Engineer: A phenylalanine on one of the target's strands, with an arginine nearby, stands out at this site. The protein is the EIIB subunit of a Streptococcus PTS transporter.

Target sequence: MASNTEIAKQVINAIGGASNVRSVAHCATRLRVMVKDETVIDKNTVENIEKVQGAFFNSGQYQIIFGTGTVNKIYDEVVAQGLTTTSNSDQKAAAATQGTAYQRAIRTF

Starting antibody Fv, numbered sequentially along each chain: VH: EVQLVESGGGLVQPGGSLRLSCAASGFTFSDSSMHWVRQAPGKGLEWVAYILIDAGVTSYADSVKGRFTISADTSKNTAYLQMNSLRAEDTAVYYCARDDLSLGGAIAYWGQGTLVTVSS VL: DIQMTQSPSSLSASVGDRVTITCRASQSINDRLAWYQQKPGKAPKLLIYSASSLQSGVPSRFSGSRSGTDFTLTISSLQPEDFATYYCQQRRGFTSTFGQGTKVEIK

Predicted starting complex, target first:
Amino acid sequence: MASNTEIAKQVINAIGGASNVRSVAHCATRLRVMVKDETVIDKNTVENIEKVQGAFFNSGQYQIIFGTGTVNKIYDEVVAQGLTTTSNSDQKAAAATQGTAYQRAIRTF
Amino acid sequence: EVQLVESGGGLVQPGGSLRLSCAASGFTFSDSSMHWVRQAPGKGLEWVAYILIDAGVTSYADSVKGRFTISADTSKNTAYLQMNSLRAEDTAVYYCARDDLSLGGAIAYWGQGTLVTVSS
Amino acid sequence: DIQMTQSPSSLSASVGDRVTITCRASQSINDRLAWYQQKPGKAPKLLIYSASSLQSGVPSRFSGSRSGTDFTLTISSLQPEDFATYYCQQRRGFTSTFGQGTKVEIK
């Protein structure tokens, strides 16, 4: 059984390493990651990490489901490894301005 | 207390449509995930559909893809299963169920079930 | 799709017996496996989540274990209220699969 530190390292590596991460946030059940290059994310590896219950892109965020309680522990380990953090609302706002004008219009609605 | 109450079951002809409702209470509905699970008479459990309510992420069993649609209305704390192009093999008791992510996605709370009978 | 092969399909046992039910996943699901008990006319009841964690209010005679893709539910000393049908369920990602069920009957 992997420690939360090991799980956090596996997540960071699978999303392209700390250099690929713009910011990290979380909600009650999910880690939310904004990355520089989405094509680097190893989605199959993320989905096979211990305690990960699913992962998906929505609203410019890569969202990794850990569930209540577990997500807080993983987030704390990700923060301890020096990644930039933000609120979920600020991350969503940043994701909306990052897309094309067409994509931004679709996301707004 | 968590409660899930299904309704909308009944008798329908093959090719017909029916909408099931799952009224939810006792928890924050918009933060939840919900399943529909069915059980044909004398048979085992079969997963049907899933929704992650706040994100609108849905998935379906292959046996129902293209015919069934899961949805949720957060203003009414209600999940739905729209069933179109119904077939005899869709005859079952349909349960709504709350996915509990604190339990690794296991289902601690089930509704009582509503019977759907597809027969000519 | 991930298939869950549950065995046996039925078994007969006496009160006090140790009962073992197995499920095998067709591919890795890590610990994303739950066990349920169902009695006739009732909705399923959660017993074990995350392969081996006992749900609140479930007697300690129930236990779950994992070896790779093989999962086991054990009832250490069968009680009269344990005669029921048991199901495993995998929940990897946004989909799910139930095993075929195991009916535990009075011998």

Analyst: That is the target's Phe56, covered by VH Leu52, Ala55 and Val57 and VL Phe94. Target Arg30 pairs with VH Asp54, while VL hydrogen-bonds to target Asn48, Val52 and Gln53. All structures and outcomes here are model predictions, and experiments might disagree.

Engineer: What comes of VH Leu52→Tyr/Gly104→Tyr with VL Asn30→Arg/Arg32→Gln?

Analyst: Predicted affinity is essentially unchanged, so the starting design remains the current lead. In CDR-H2, Tyr52 adds hydrogen bonds to target Thr29 and Arg30, and in CDR-H3, Tyr104 rests against target Lys51 and Gln53. In CDR-L1, however, Gln32 loses the bond to the target's Val52 backbone. Gains and losses may cancel.

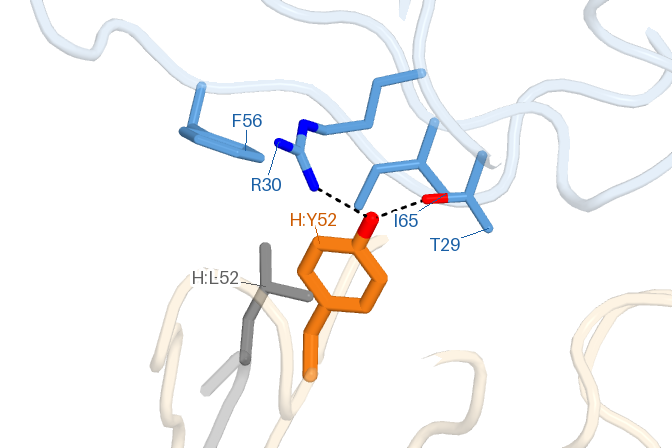
VH Leu52→Tyr near target Thr29, Arg30, Phe56 and Ile65, with the old side chain gray, the new orange and the target blue. Only one of the repeated predictions is pictured each time, with dashes for its possible hydrogen bonds; the text counts only contacts that most of the models share.

Engineer: And VH Leu52→Phe with VL Phe94→Leu?

Analyst: This comes out ahead in the prediction and becomes the current lead. VH Phe52 keeps target Arg30 and trades Phe56 for Ile65, while Leu94 in CDR-L3 only grazes the strand Phe94 covered. VL Ser28 gains a hydrogen bond to target Asn48, but VL Arg92 and VH Leu101 lose bonds. The contacts don't clearly explain the gain.

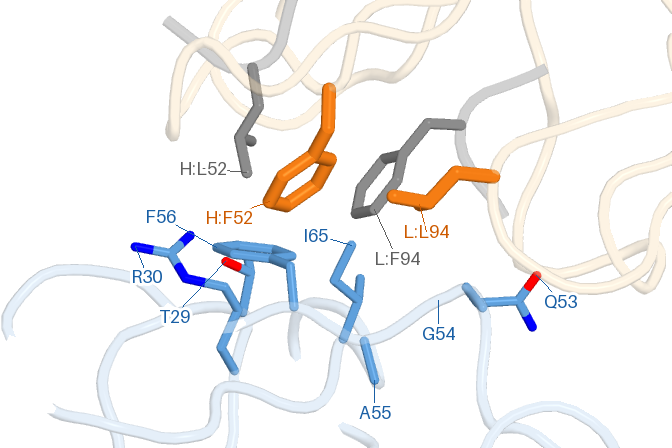
VL Phe94→Leu and VH Leu52→Phe near target Arg30, Phe56 and Ile65.

Engineer: What about VH Ala55→Leu with VL Gln27→Lys/Ile29→Val/Arg91→Asn?

Analyst: Predicted affinity decreases sharply, and no reliable complex emerges. VH Ala55 sits against target Phe56, where leucine may be too bulky, and asparagine may not reach the target's Gln53 backbone as VL Arg91 does. The blame can't be divided.

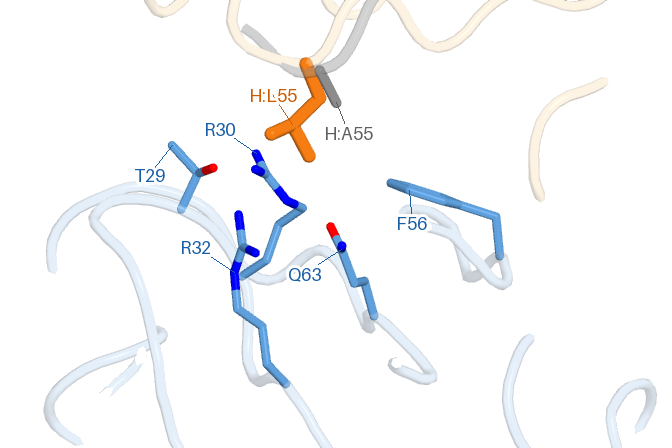
VH Ala55→Leu, overlaid on the earlier pose, near target Arg30 and Phe56.

Engineer: Suppose we take VH Phe52→Ser with VL Arg91→Phe.

Analyst: That is expected to reduce affinity greatly, and the binding mode becomes uncertain. Serine probably leaves a gap beside target Arg30 and Ile65, and a phenylalanine side chain cannot donate a hydrogen bond to target Gln53.

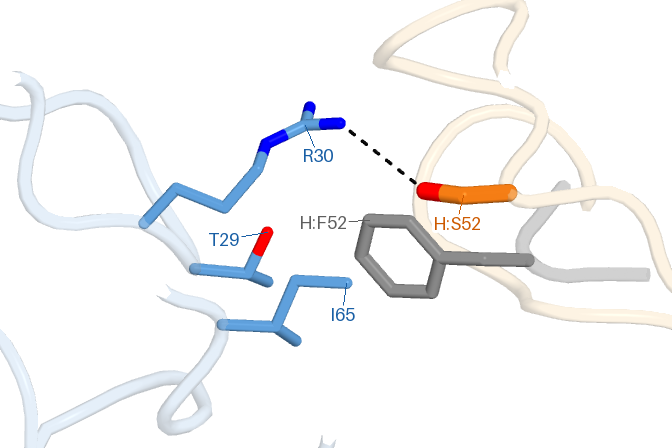
VH Phe52→Ser near target Thr29, Arg30 and Ile65.

Engineer: How does VL Arg32→Ile do alone?

Analyst: It comes out behind in the prediction. Arginine bonds to the backbone of target Ile49 and Val52, whereas isoleucine merely brushes Val52. VL Arg92 gains bonds and VL Ser28 loses one. This target loop seems to favor a long hydrogen-bond donor.

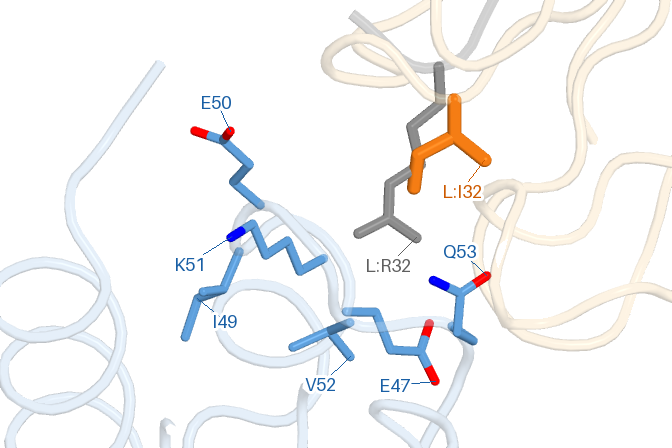
VL Arg32→Ile near target Ile49 and Val52.

Engineer: And VL Ile29→Ser/Asn30→Gly?

Analyst: Predicted affinity decreases steeply, with no dependable placement. VL Asn30 bonds to target Asn48 through both backbone and side chain, and glycine has no side chain to offer. Ile29 hardly meets the target but may support CDR-L1.

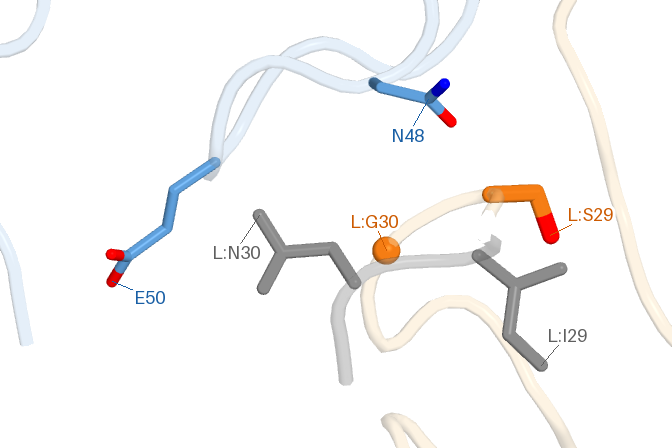
VL Asn30→Gly and Ile29→Ser near target Asn48 and Glu50.

Engineer: What does VH Tyr50→Ala/Phe52→Met/Ala55→Leu/Leu101→Arg give?

Analyst: It falls far behind in the prediction, leaving the docking unresolved. These VH positions face target Arg30, Gln53, Phe56 and Ile65. Removing rings and putting a charge at CDR-H3 position 101 plausibly disrupts their packing.

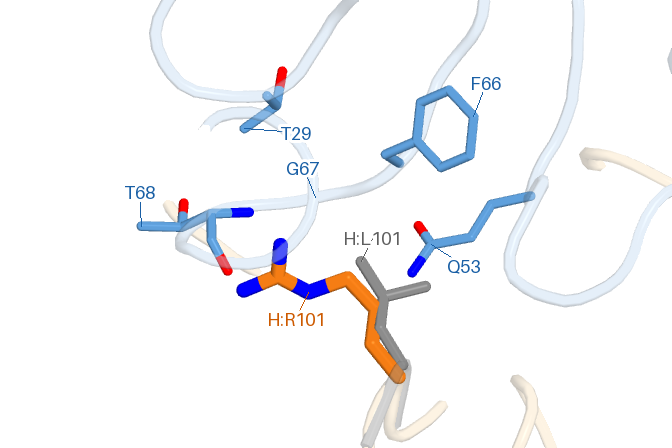
VH Leu101→Arg near target Thr29, Gln53 and Gly67.

Engineer: How about VH Asp31→Leu with VL Gly93→Leu?

Analyst: A large decrease in affinity is predicted. Leu31 in CDR-H1 now lies against target Thr29, and Leu93 in CDR-L3 against target Glu47, but VL Ser28 loses its bond to target Asn48. A side chain replacing the glycine may crowd the VL loops.

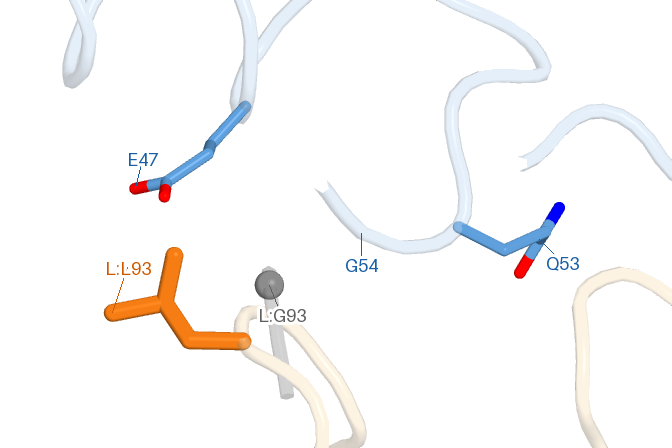
VL Gly93→Leu near target Glu47, Gln53 and Gly54.

Engineer: What happens with VL Leu94→Pro?

Analyst: It is expected to reduce affinity severely, and the model cannot settle on a complex. Leucine only skims target Gly54, Ala55 and Ile65, so proline's backbone constraint on CDR-L3 is a likelier cause than lost contact.

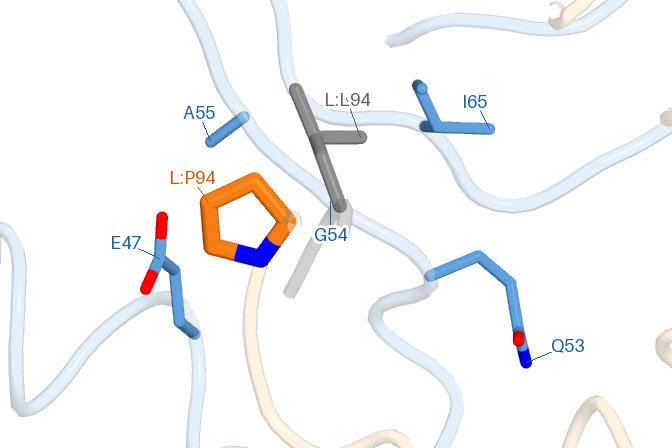
VL Leu94→Pro, overlaid on the earlier pose, near target Gly54, Ala55 and Ile65.

Engineer: And VL Gly93→Pro?

Analyst: Predicted affinity decreases. Proline presses on target Glu47 and Gly54, which glycine only grazes, and VL Ser28 again loses its bond to target Asn48. This isolated mutation suggests that glycine's smallness or flexibility matters here.

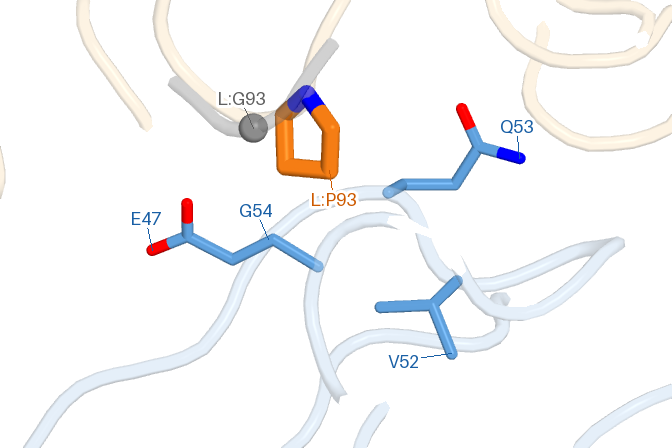
VL Gly93→Pro near target Glu47 and Gly54.

Engineer: What of VL Arg92→Tyr?

Analyst: It comes out far behind in the prediction, without a trustworthy pose. This CDR-L3 arginine bonds to target Asn44 and lies along Asn48. A stiff, neutral ring probably suits that polar helix less than a flexible, positive side chain.

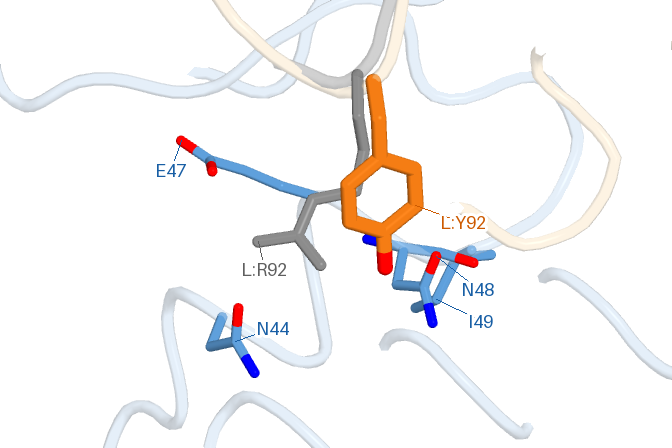
VL Arg92→Tyr, overlaid on the earlier pose, near target Asn44, Glu47 and Asn48.

Engineer: Consider VH Ala55→Met/Leu101→Ser with VL Asn30→His/Arg32→Val.

Analyst: Predicted affinity decreases greatly, and the arrangement is unclear. The VH mutations add bulk beside target Phe56 and remove it beside Gln53, while the VL pair replaces donors to the target backbone. Any of them could contribute.

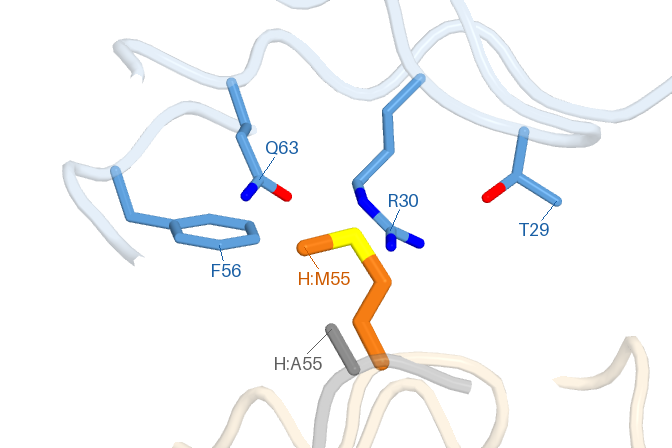
VH Ala55→Met, overlaid on the earlier pose, near target Arg30 and Phe56.

Engineer: And VH Phe52→Arg with VL Arg32→Leu?

Analyst: That is expected to reduce affinity sharply, with no convincing pose. VH Arg52 would put a positive charge beside target Arg30, and leucine's side chain cannot bond to the backbone of target Ile49 or Val52.

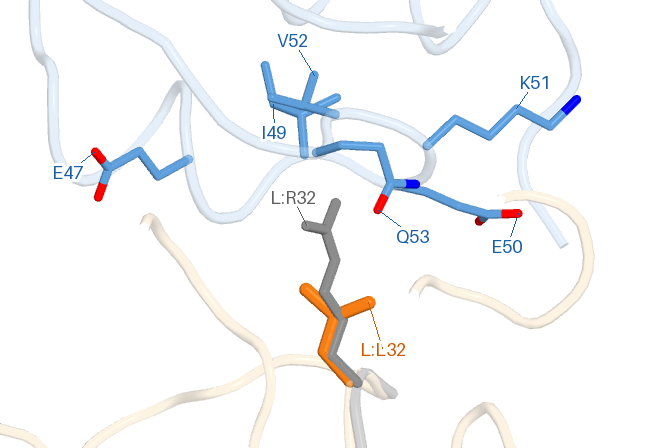
VL Arg32→Leu, overlaid on the earlier pose, near target Ile49 and Val52.

Engineer: What follows from VH Tyr50→Asn/Asp54→Arg with VL Asp31→Phe/Gly93→Asn?

Analyst: The variant lands far behind in the prediction and finds no reliable orientation. Reversing the charge of VH Asp54 would turn its salt bridge with target Arg30 into repulsion. That is a likely cause, though VL Gly93 is also replaced.

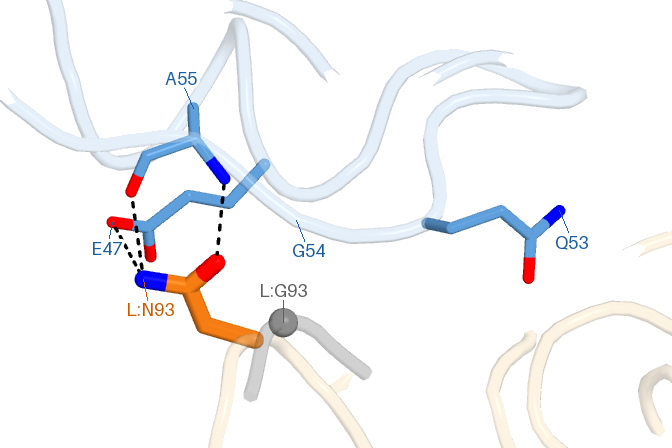
VL Gly93→Asn near target Glu47, Gln53 and Gly54.

Engineer: How does VH Gly104→Asn fare?

Analyst: It is expected to enhance affinity and becomes the current lead. Glycine scarcely reaches target Gln53, but asparagine hydrogen-bonds to it, and VL Arg92 gains a bond to the target's Asn44 backbone. A short amide seems well matched to the glutamine.

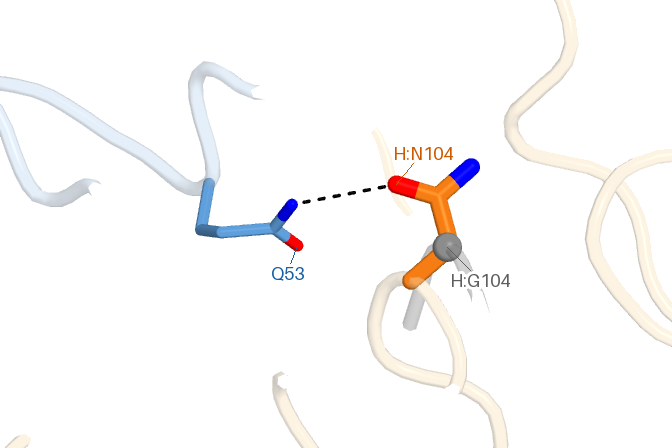
VH Gly104→Asn beside target Gln53.

Engineer: What about VH Phe52→His with VL Gly93→Val?

Analyst: Predicted affinity decreases heavily, and the pose is uncertain. In the current lead, VH Phe52 contacts target Arg30, Phe56 and Ile65, a patch that may disfavor polar histidine. Branched valine could also crowd CDR-L3.

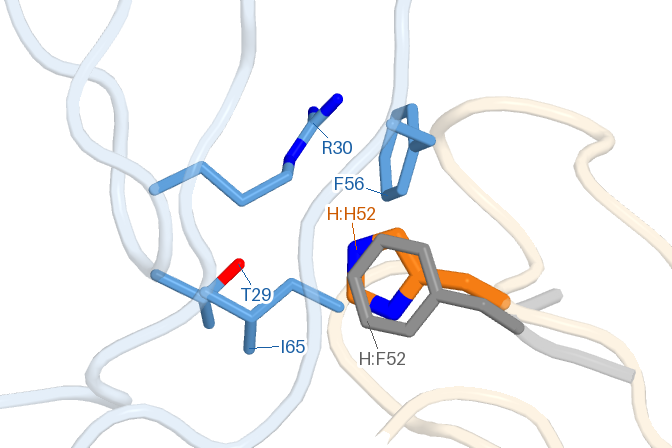
VH Phe52→His near target Arg30, Phe56 and Ile65.

Engineer: And VH Asp31→Ile/Phe52→Leu/Leu101→Tyr/Ser102→Asp?

Analyst: Predicted affinity increases greatly, making this the current lead. Ile31 rests on target Thr29, and the restored Leu52 keeps phenylalanine's partners. Tyr101 spreads across target Thr29, Ile65 and Gly67, with a backbone bond to Gln53, while Asp102 just brushes target Thr68. Broader packing around Thr29 may explain it, but no mutation is isolated.

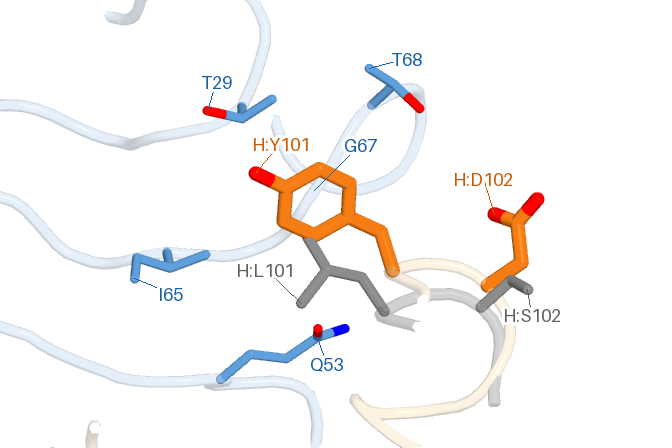
VH Leu101→Tyr and Ser102→Asp near target Thr29, Gln53, Ile65, Gly67 and Thr68.

Engineer: What does VL Asn30→Arg/Arg91→Tyr/Arg92→Thr/Gly93→Thr do?

Analyst: It comes out far behind in the prediction. VL Arg30 keeps the bond to the target's Asn48 backbone, but Tyr91 loses target Gln53, and Thr92 gives up the bonds to target Asn44 and a salt bridge with Glu47. Thr93's contact with Glu47 apparently cannot compensate.

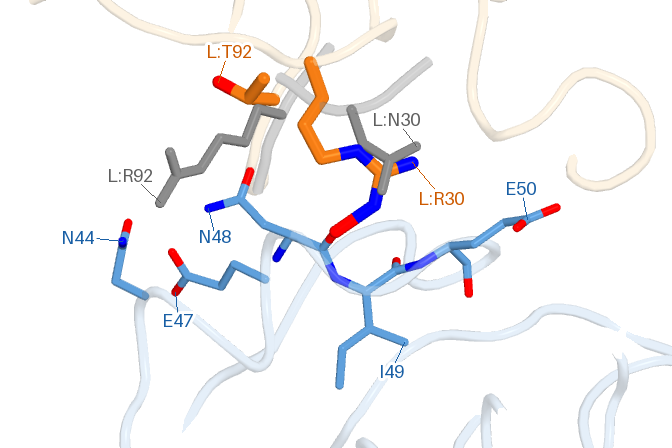
VL Asn30→Arg and Arg92→Thr near target Asn44, Glu47 and Asn48.

Engineer: Which design is best overall?

Analyst: The one carrying VH Asp31→Ile/Leu101→Tyr/Ser102→Asp/Gly104→Asn and VL Phe94→Leu. It comes out far ahead of the start in the prediction, with a confidently modelled interface.

Its sequence is: VH: EVQLVESGGGLVQPGGSLRLSCAASGFTFSISSMHWVRQAPGKGLEWVAYILIDAGVTSYADSVKGRFTISADTSKNTAYLQMNSLRAEDTAVYYCARDDYDLNGAIAYWGQGTLVTVSS VL: DIQMTQSPSSLSASVGDRVTITCRASQSINDRLAWYQQKPGKAPKLLIYSASSLQSGVPSRFSGSRSGTDFTLTISSLQPEDFATYYCQQRRGLTSTFGQGTKVEIK

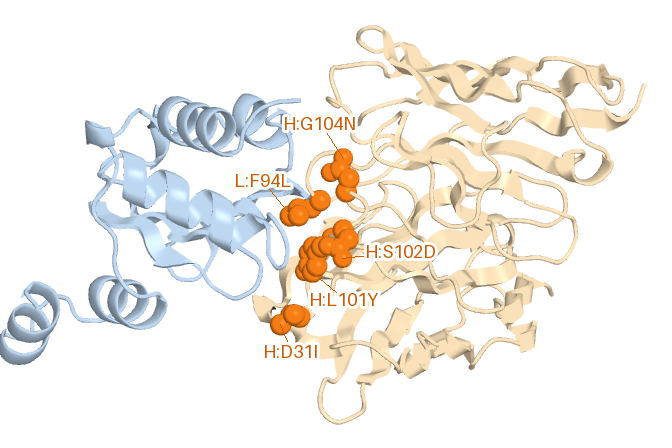
The whole final complex, with the target pale blue, the antibody pale orange and side chains that differ from the start as orange spheres.

Engineer: So what does this target want from a binder?

Analyst: The predictions favor nonpolar packing over target Thr29, Phe56 and Ile65, from VH Ile31, Tyr101, leucine or phenylalanine at VH 52, small VH Ala55, VH Val57 and VL Leu94. They also favor VH Asp54 opposite target Arg30 and a short amide at VH 104 near Gln53. The stretch from target Asn44 to Gln53 favors hydrogen-bond donors, namely VL Ser28, Asn30, Arg32, Arg91 and Arg92, with Arg92 also pairing with Glu47.

They argue against swapping those arginines for nonpolar or aromatic residues, replacing VL Gly93, or putting proline at VL 94. Positive charge near target Arg30 and bulk at VH 55 also look unfavorable, though that evidence comes only from combined mutations.